# Side-chain swaps in a minibinder against a DUF2018 family protein

The target was a DUF2018 family protein from Campylobacterales.

Target sequence: MIFEAILSNIYSINNTFNSNVSDEFGTDILANEMADMIRIGIELCETEANINNKIREVDFRLQEIQSMRPLC

Starting binder sequence: MSPESKMEALTAEMARVISSMIETFEKGATSPAGKEFLAMIQSLAESFKAASAGMQKPRDLLREFVRELRALGGEDDDDEDA

A model of the two together, with the target as the first chain:
Amino acid sequence: MIFEAILSNIYSINNTFNSNVSDEFGTDILANEMADMIRIGIELCETEANINNKIREVDFRLQEIQSMRPLC
Amino acid sequence: MSPESKMEALTAEMARVISSMIETFEKGATSPAGKEFLAMIQSLAESFKAASAGMQKPRDLLREFVRELRALGGEDDDDEDA
């Protein structure tokens, strides 16, 4: 999964933000942007899994159809 | 919404959020901790760009496979035989 590494990095950045940076900037805008990064990262991982599953499913169906076609 | 279109929208939204954070920290980061965090976000931006490029082939492949399946009659709405 390509985006799993991205999400892992986002969680590390979030931890660093909460520990070291949020007090320095102290803005709700940055906290909201950090929350958005986490949400989008999770959705990217879910969507990647859905794409991979659909590729596998369609590939199996294509192989079945091509092997069952009586004309060939 | 198809997973391919959703992936495209999500990657565009993430790129926008990453860019916004970089701009904010470039303008405001004056401490070593703030500058180090900026470097982490910039590294994420590079990794995300590579990851997004890596997903282009699976997205294109899925579109091609679905077209082939429909053409072979796996999901047939063909009106040409009428």

All structures and binding effects described here were computed, not measured.

## A to S at position 51, G to A at position 73

Binder A51 lay against target F3 and I6, while G73 had no steady partner. The swaps were predicted to be harmless but no help, so the starting design remained the incumbent. S51 kept both contacts and A73 made none, suggesting that another small side chain fitted at each site.

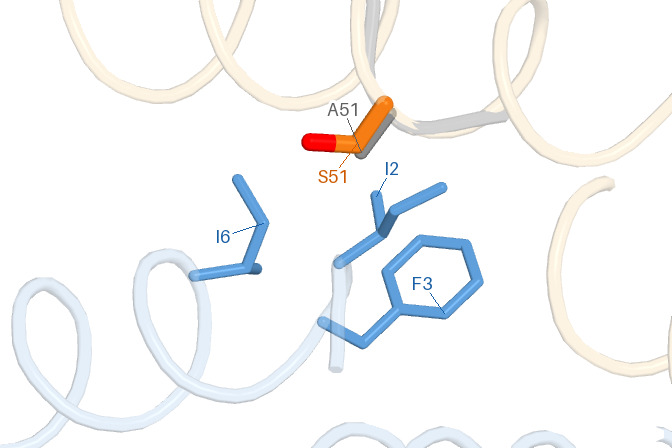
A to S at position 51, with the old side chain gray, the new one orange and target I2, F3 and I6 blue. Here and below, any dashes link polar atoms that lie close in one sampled model; the discussion ignores those that don't recur across predictions.

## F to L at position 25

Binder F25 touched target V21, F25 and L30. Leucine came out ahead in the prediction, and this variant became the incumbent. L25 kept target F25 and L30 but lost V21, while binder V17 gained target D36. The smaller hydrophobic side chain may have fitted this patch more comfortably.

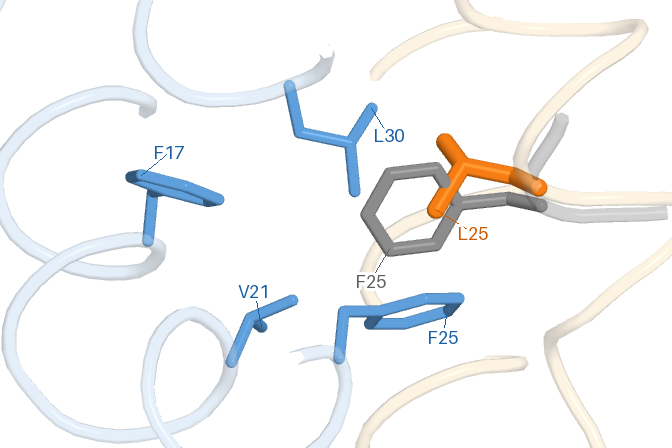
F to L at position 25, beside target F17, V21, F25 and L30.

## M to A at position 14, F to L at position 37

Binder M14 rested on target M37 and I40, and binder F37 on target I13, F17 and V21. The pair was predicted to weaken binding and was dropped. A14 scarcely reached its partners, and L37 traded target I13 for T16. Lost hydrophobic bulk was a likely cause, though neither swap was tested alone.

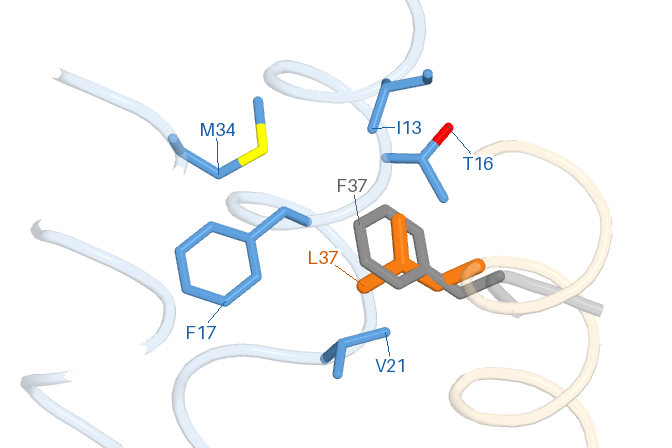
F to L at position 37, near target I13, T16, F17 and V21.

## M to I at position 14, S to F at position 52

Binder M14 contacted target M37 and I40, whereas S52 only grazed target F3. This variant came out behind the incumbent in the prediction. I14 retained both partners and F52 settled against target F3, but binder V17, I41 and L44 each lost a contact. The branched isoleucine or the bulky ring may have disturbed neighboring packing.

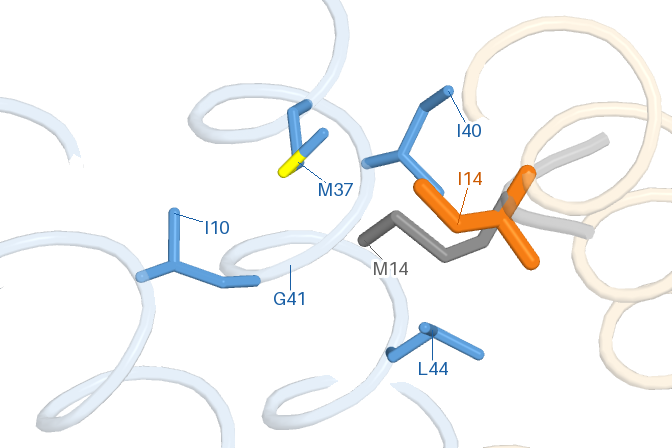
M to I at position 14, among target I10, M37, I40 and L44.

## P to R at position 3, L to F at position 62

Binder P3 met target N50, I51 and K54, and binder L62 met target K54 and I55. Together the swaps were expected to reduce affinity, and neither was kept. R3 touched only target K54, bringing two positive charges close, while F62 had no steady contact. Repulsion, lost packing or both could have been responsible.

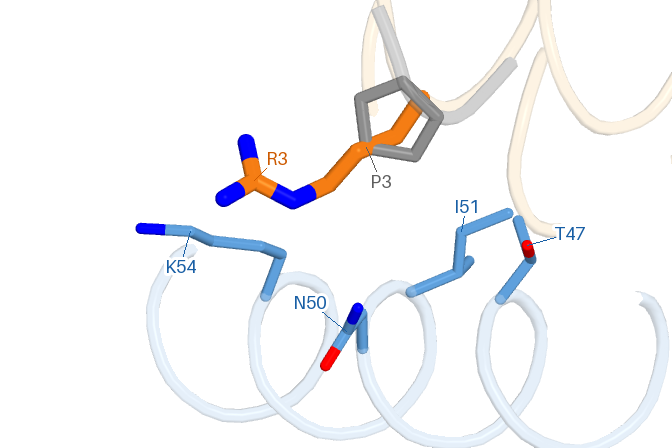
P to R at position 3, near target N50, I51 and K54.

## E to K at position 13, L to V at position 62

Binder E13 formed a salt bridge with target R39 and touched I40, while binder L62 leaned on target K54 and I55. Predicted binding was about unchanged, and the incumbent stayed. Both new residues kept the packing partners, although K13 placed a like charge near target R39. The salt bridge apparently contributed little, unless a new one between binder E4 and target K54 compensated.

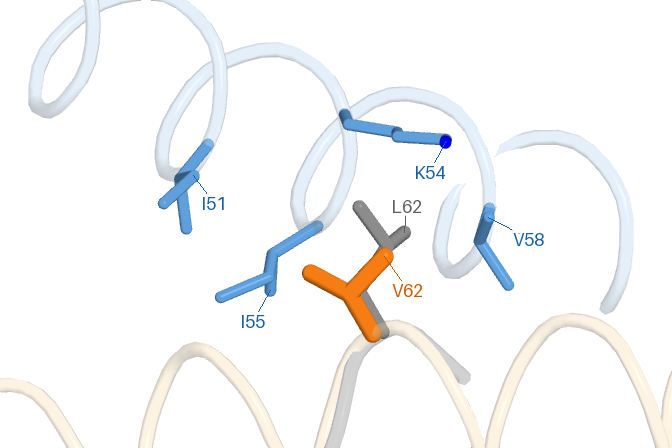
L to V at position 62, with target I51, K54, I55 and V58.

## F to R at position 48

Binder F48 sat against target F3 and L44. Arginine was predicted to be harmless, but was not carried forward. R48 lost both partners and merely brushed target I6. Binder M14 picked up target L44, yet the contacts did not clearly explain why a charge was tolerated here.

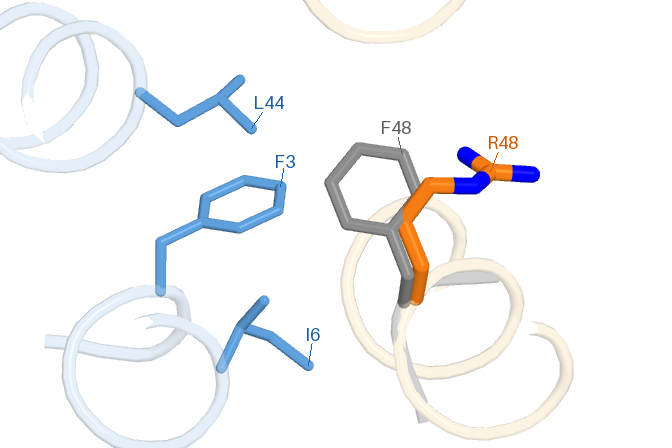
F to R at position 48, beside target F3, I6 and L44.

## E to D at position 13

Binder E13 paired with target R39 and lay against I40. The variant came out level in the prediction, leaving the incumbent in place. The shorter D13 lost the salt bridge and hardly reached target I40. As with lysine, this suggested that the charge pair was dispensable.

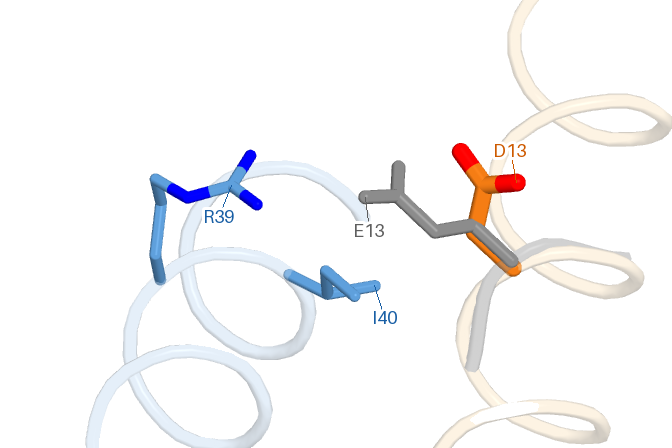
E to D at position 13, near target R39 and I40.

## L to V at position 62

Binder L62, which touched target K54 and I55, was now swapped alone. Affinity was expected to stay about the same, so leucine remained. V62 held both partners, suggesting that a smaller aliphatic side chain sufficed.

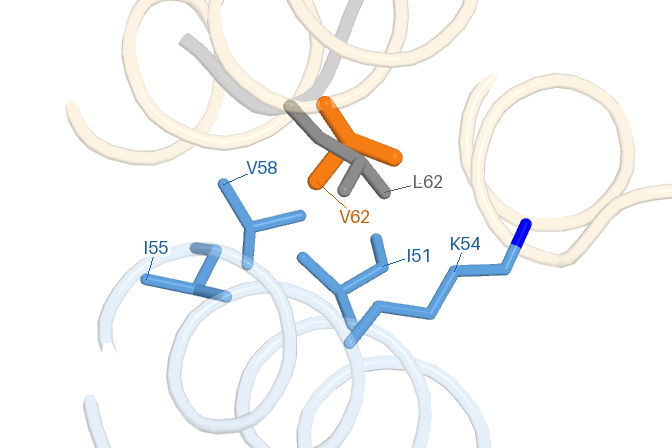
L to V at position 62, facing target I51, K54, I55 and V58.

## T to M at position 11, G to E at position 54

Binder T11 only skimmed target F3 and L44, as G54 did target I2. The pair was predicted to strengthen binding and entered the incumbent. M11 now rested on target F3 and E54 on target I2, while binder M7 and M14 both gained target L44. Longer side chains probably covered this hydrophobic area better, although the credit could not be divided between them.

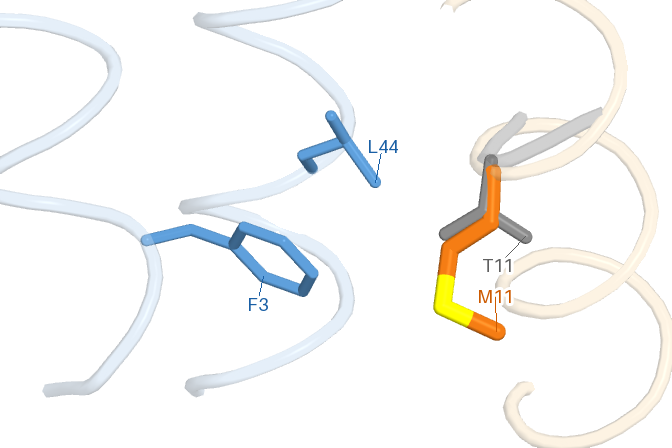
T to M at position 11, beside target F3 and L44.

## R to V at position 59, V to K at position 66

Binder R59 had no steady target contact, and V66 only grazed target V58. These swaps were expected to enhance affinity, and both were carried forward. V59 and K66 made just glancing contact with target I51 and V58, respectively, which did not explain the gain. The effect may have been indirect, since binder T24 gained a hydrogen bond to target E33 and binder L62 reached target I51.

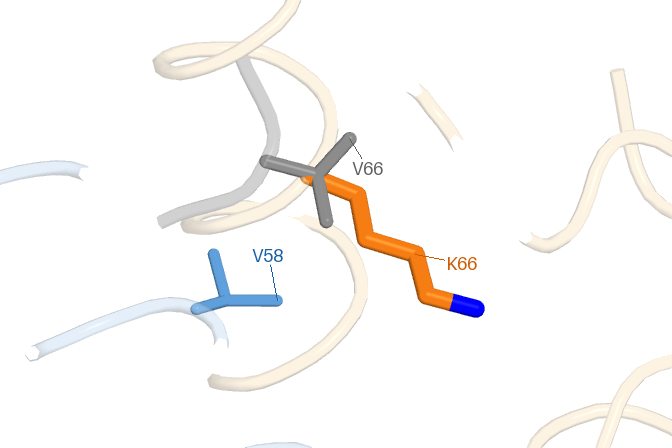
V to K at position 66, near target V58.

## L to D at position 62

Binder L62 now lay against target I51, K54 and I55. Aspartate was predicted to be harmful and was discarded. D62 formed a salt bridge with target K54 but lost both isoleucines. Given that valine had been tolerated, hydrophobic packing here seemed worth more than a charge pair.

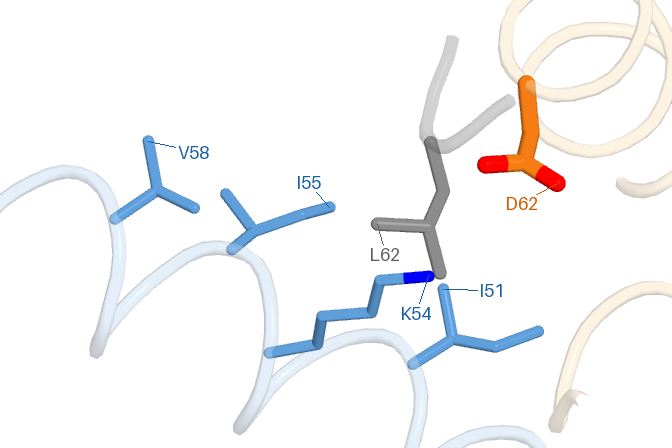
L to D at position 62, among target I51, K54, I55 and V58.

## L to F at position 10, L to W at position 72

Binder L10 touched target E43 and L44, and binder L72 touched target I65. The prediction put this variant level with the incumbent, which was retained. F10 added target I40, while W72 added target Q66 and R69. There was apparently room for larger rings, but little to gain from the pair.

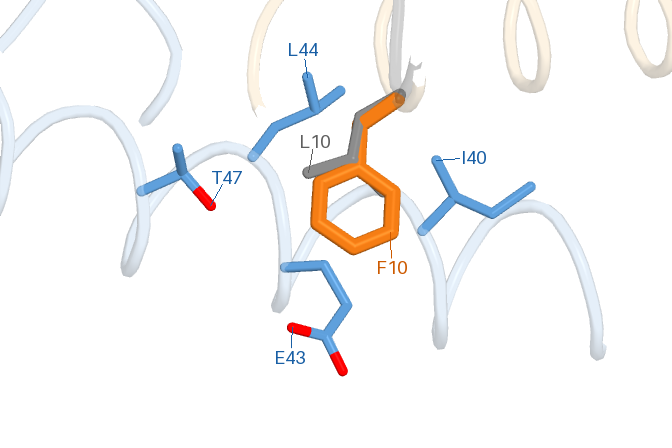
L to F at position 10, beside target I40, E43, L44 and T47.

## G to A at position 28, P to Y at position 58

Binder G28 lightly brushed target E24 and F25, as P58 did target I51 and I55. Little change in affinity was expected, and neither swap was kept. A28 rested on target F25, and Y58 on target I2 and I55. Losses elsewhere, including the hydrogen bond from binder T24 to target E33, may have offset the new packing.

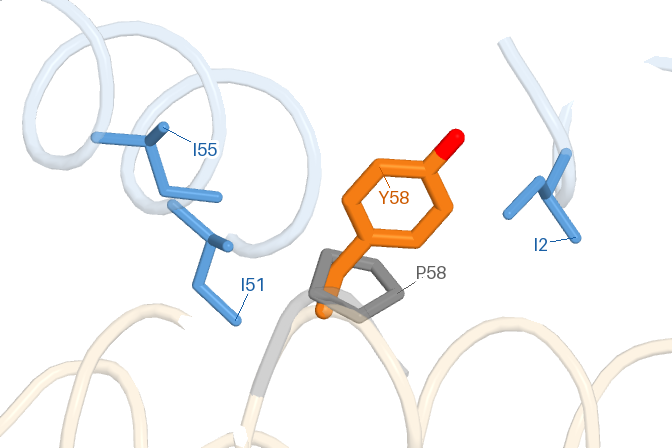
P to Y at position 58, near target I2, I51 and I55.

## G to H at position 34, L to W at position 72

Binder G34 scarcely reached target E24, while L72 contacted target I65. The swaps were predicted to be neutral, so the incumbent stood. H34 hydrogen-bonded to target D23 and touched F25, and W72 again spanned target I65, Q66 and R69. Binder T24 and L25 both lost target L30, possibly cancelling any benefit.

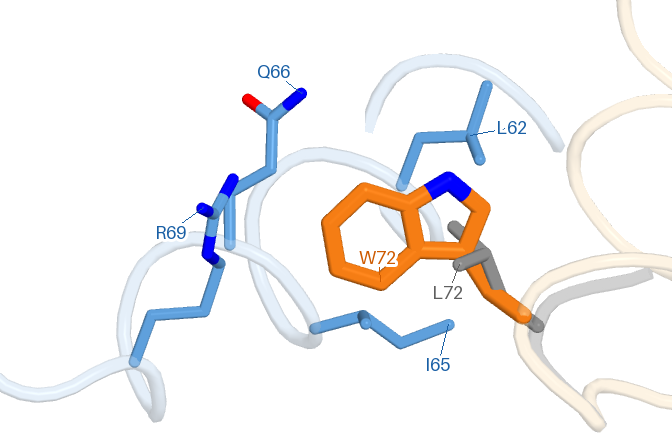
L to W at position 72, with target L62, I65, Q66 and R69.

## D to T at position 77

Binder D77, in a loop, formed a salt bridge with target K54 but sat near the like charge of target E57. Threonine left predicted binding about the same and was not adopted. T77 hydrogen-bonded to target E57 and touched R61. Removing an attraction and a repulsion together may have been an even trade.

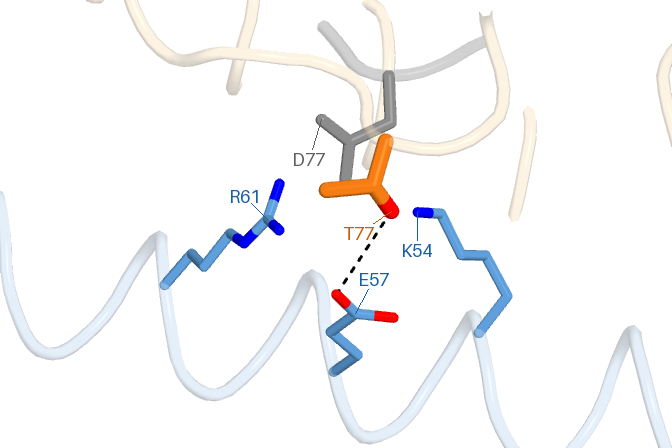
D to T at position 77, near target K54, E57 and R61.

## The final incumbent and what the target wants

The best design carried F to L at position 25, T to M at position 11, G to E at position 54, R to V at position 59 and V to K at position 66. It came out far ahead of the start in the prediction, with a confidently modelled interface.

Final binder sequence: MSPESKMEALMAEMARVISSMIETLEKGATSPAGKEFLAMIQSLAESFKAASAEMQKPVDLLREFKRELRALGGEDDDDEDA

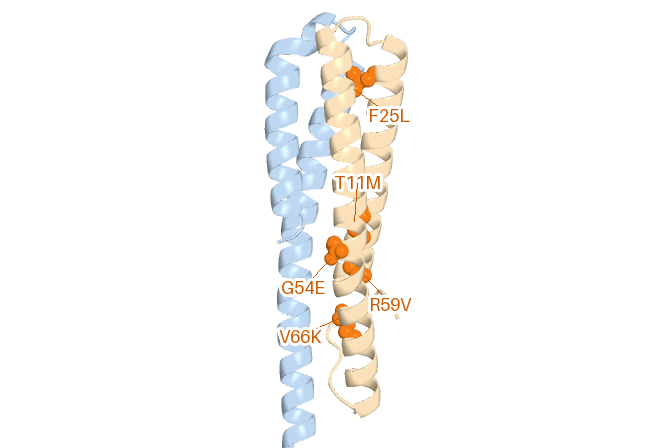
The final complex, with the target pale blue, the binder pale orange and side chains that differ from the start as orange spheres.

The predictions favored well-fitted hydrophobic side chains along both binder helices. M7, L10, M14, V17 and M21 on the first, and F37, L44, M55, L62, F65 and L69 on the second, carried much of the modelled interface, though many were never varied. Binder S20 and T24 added hydrogen bonds to target E33.

On the binder, the predictions preferred leucine to phenylalanine at position 25, and an aliphatic residue, leucine or valine, at position 62. They also favored two pairs: M11 with E54, reaching target F3 and I2, and V59 with K66. The salt bridges at positions 13 and 77 and the ring at position 48 appeared replaceable, while variants with added aromatic rings brought no predicted gain.

The clearest thing to avoid was aspartate at position 62. The predictions also disfavored shrinking positions 14 and 37 together, combining I14 with F52, and combining R3 with F62.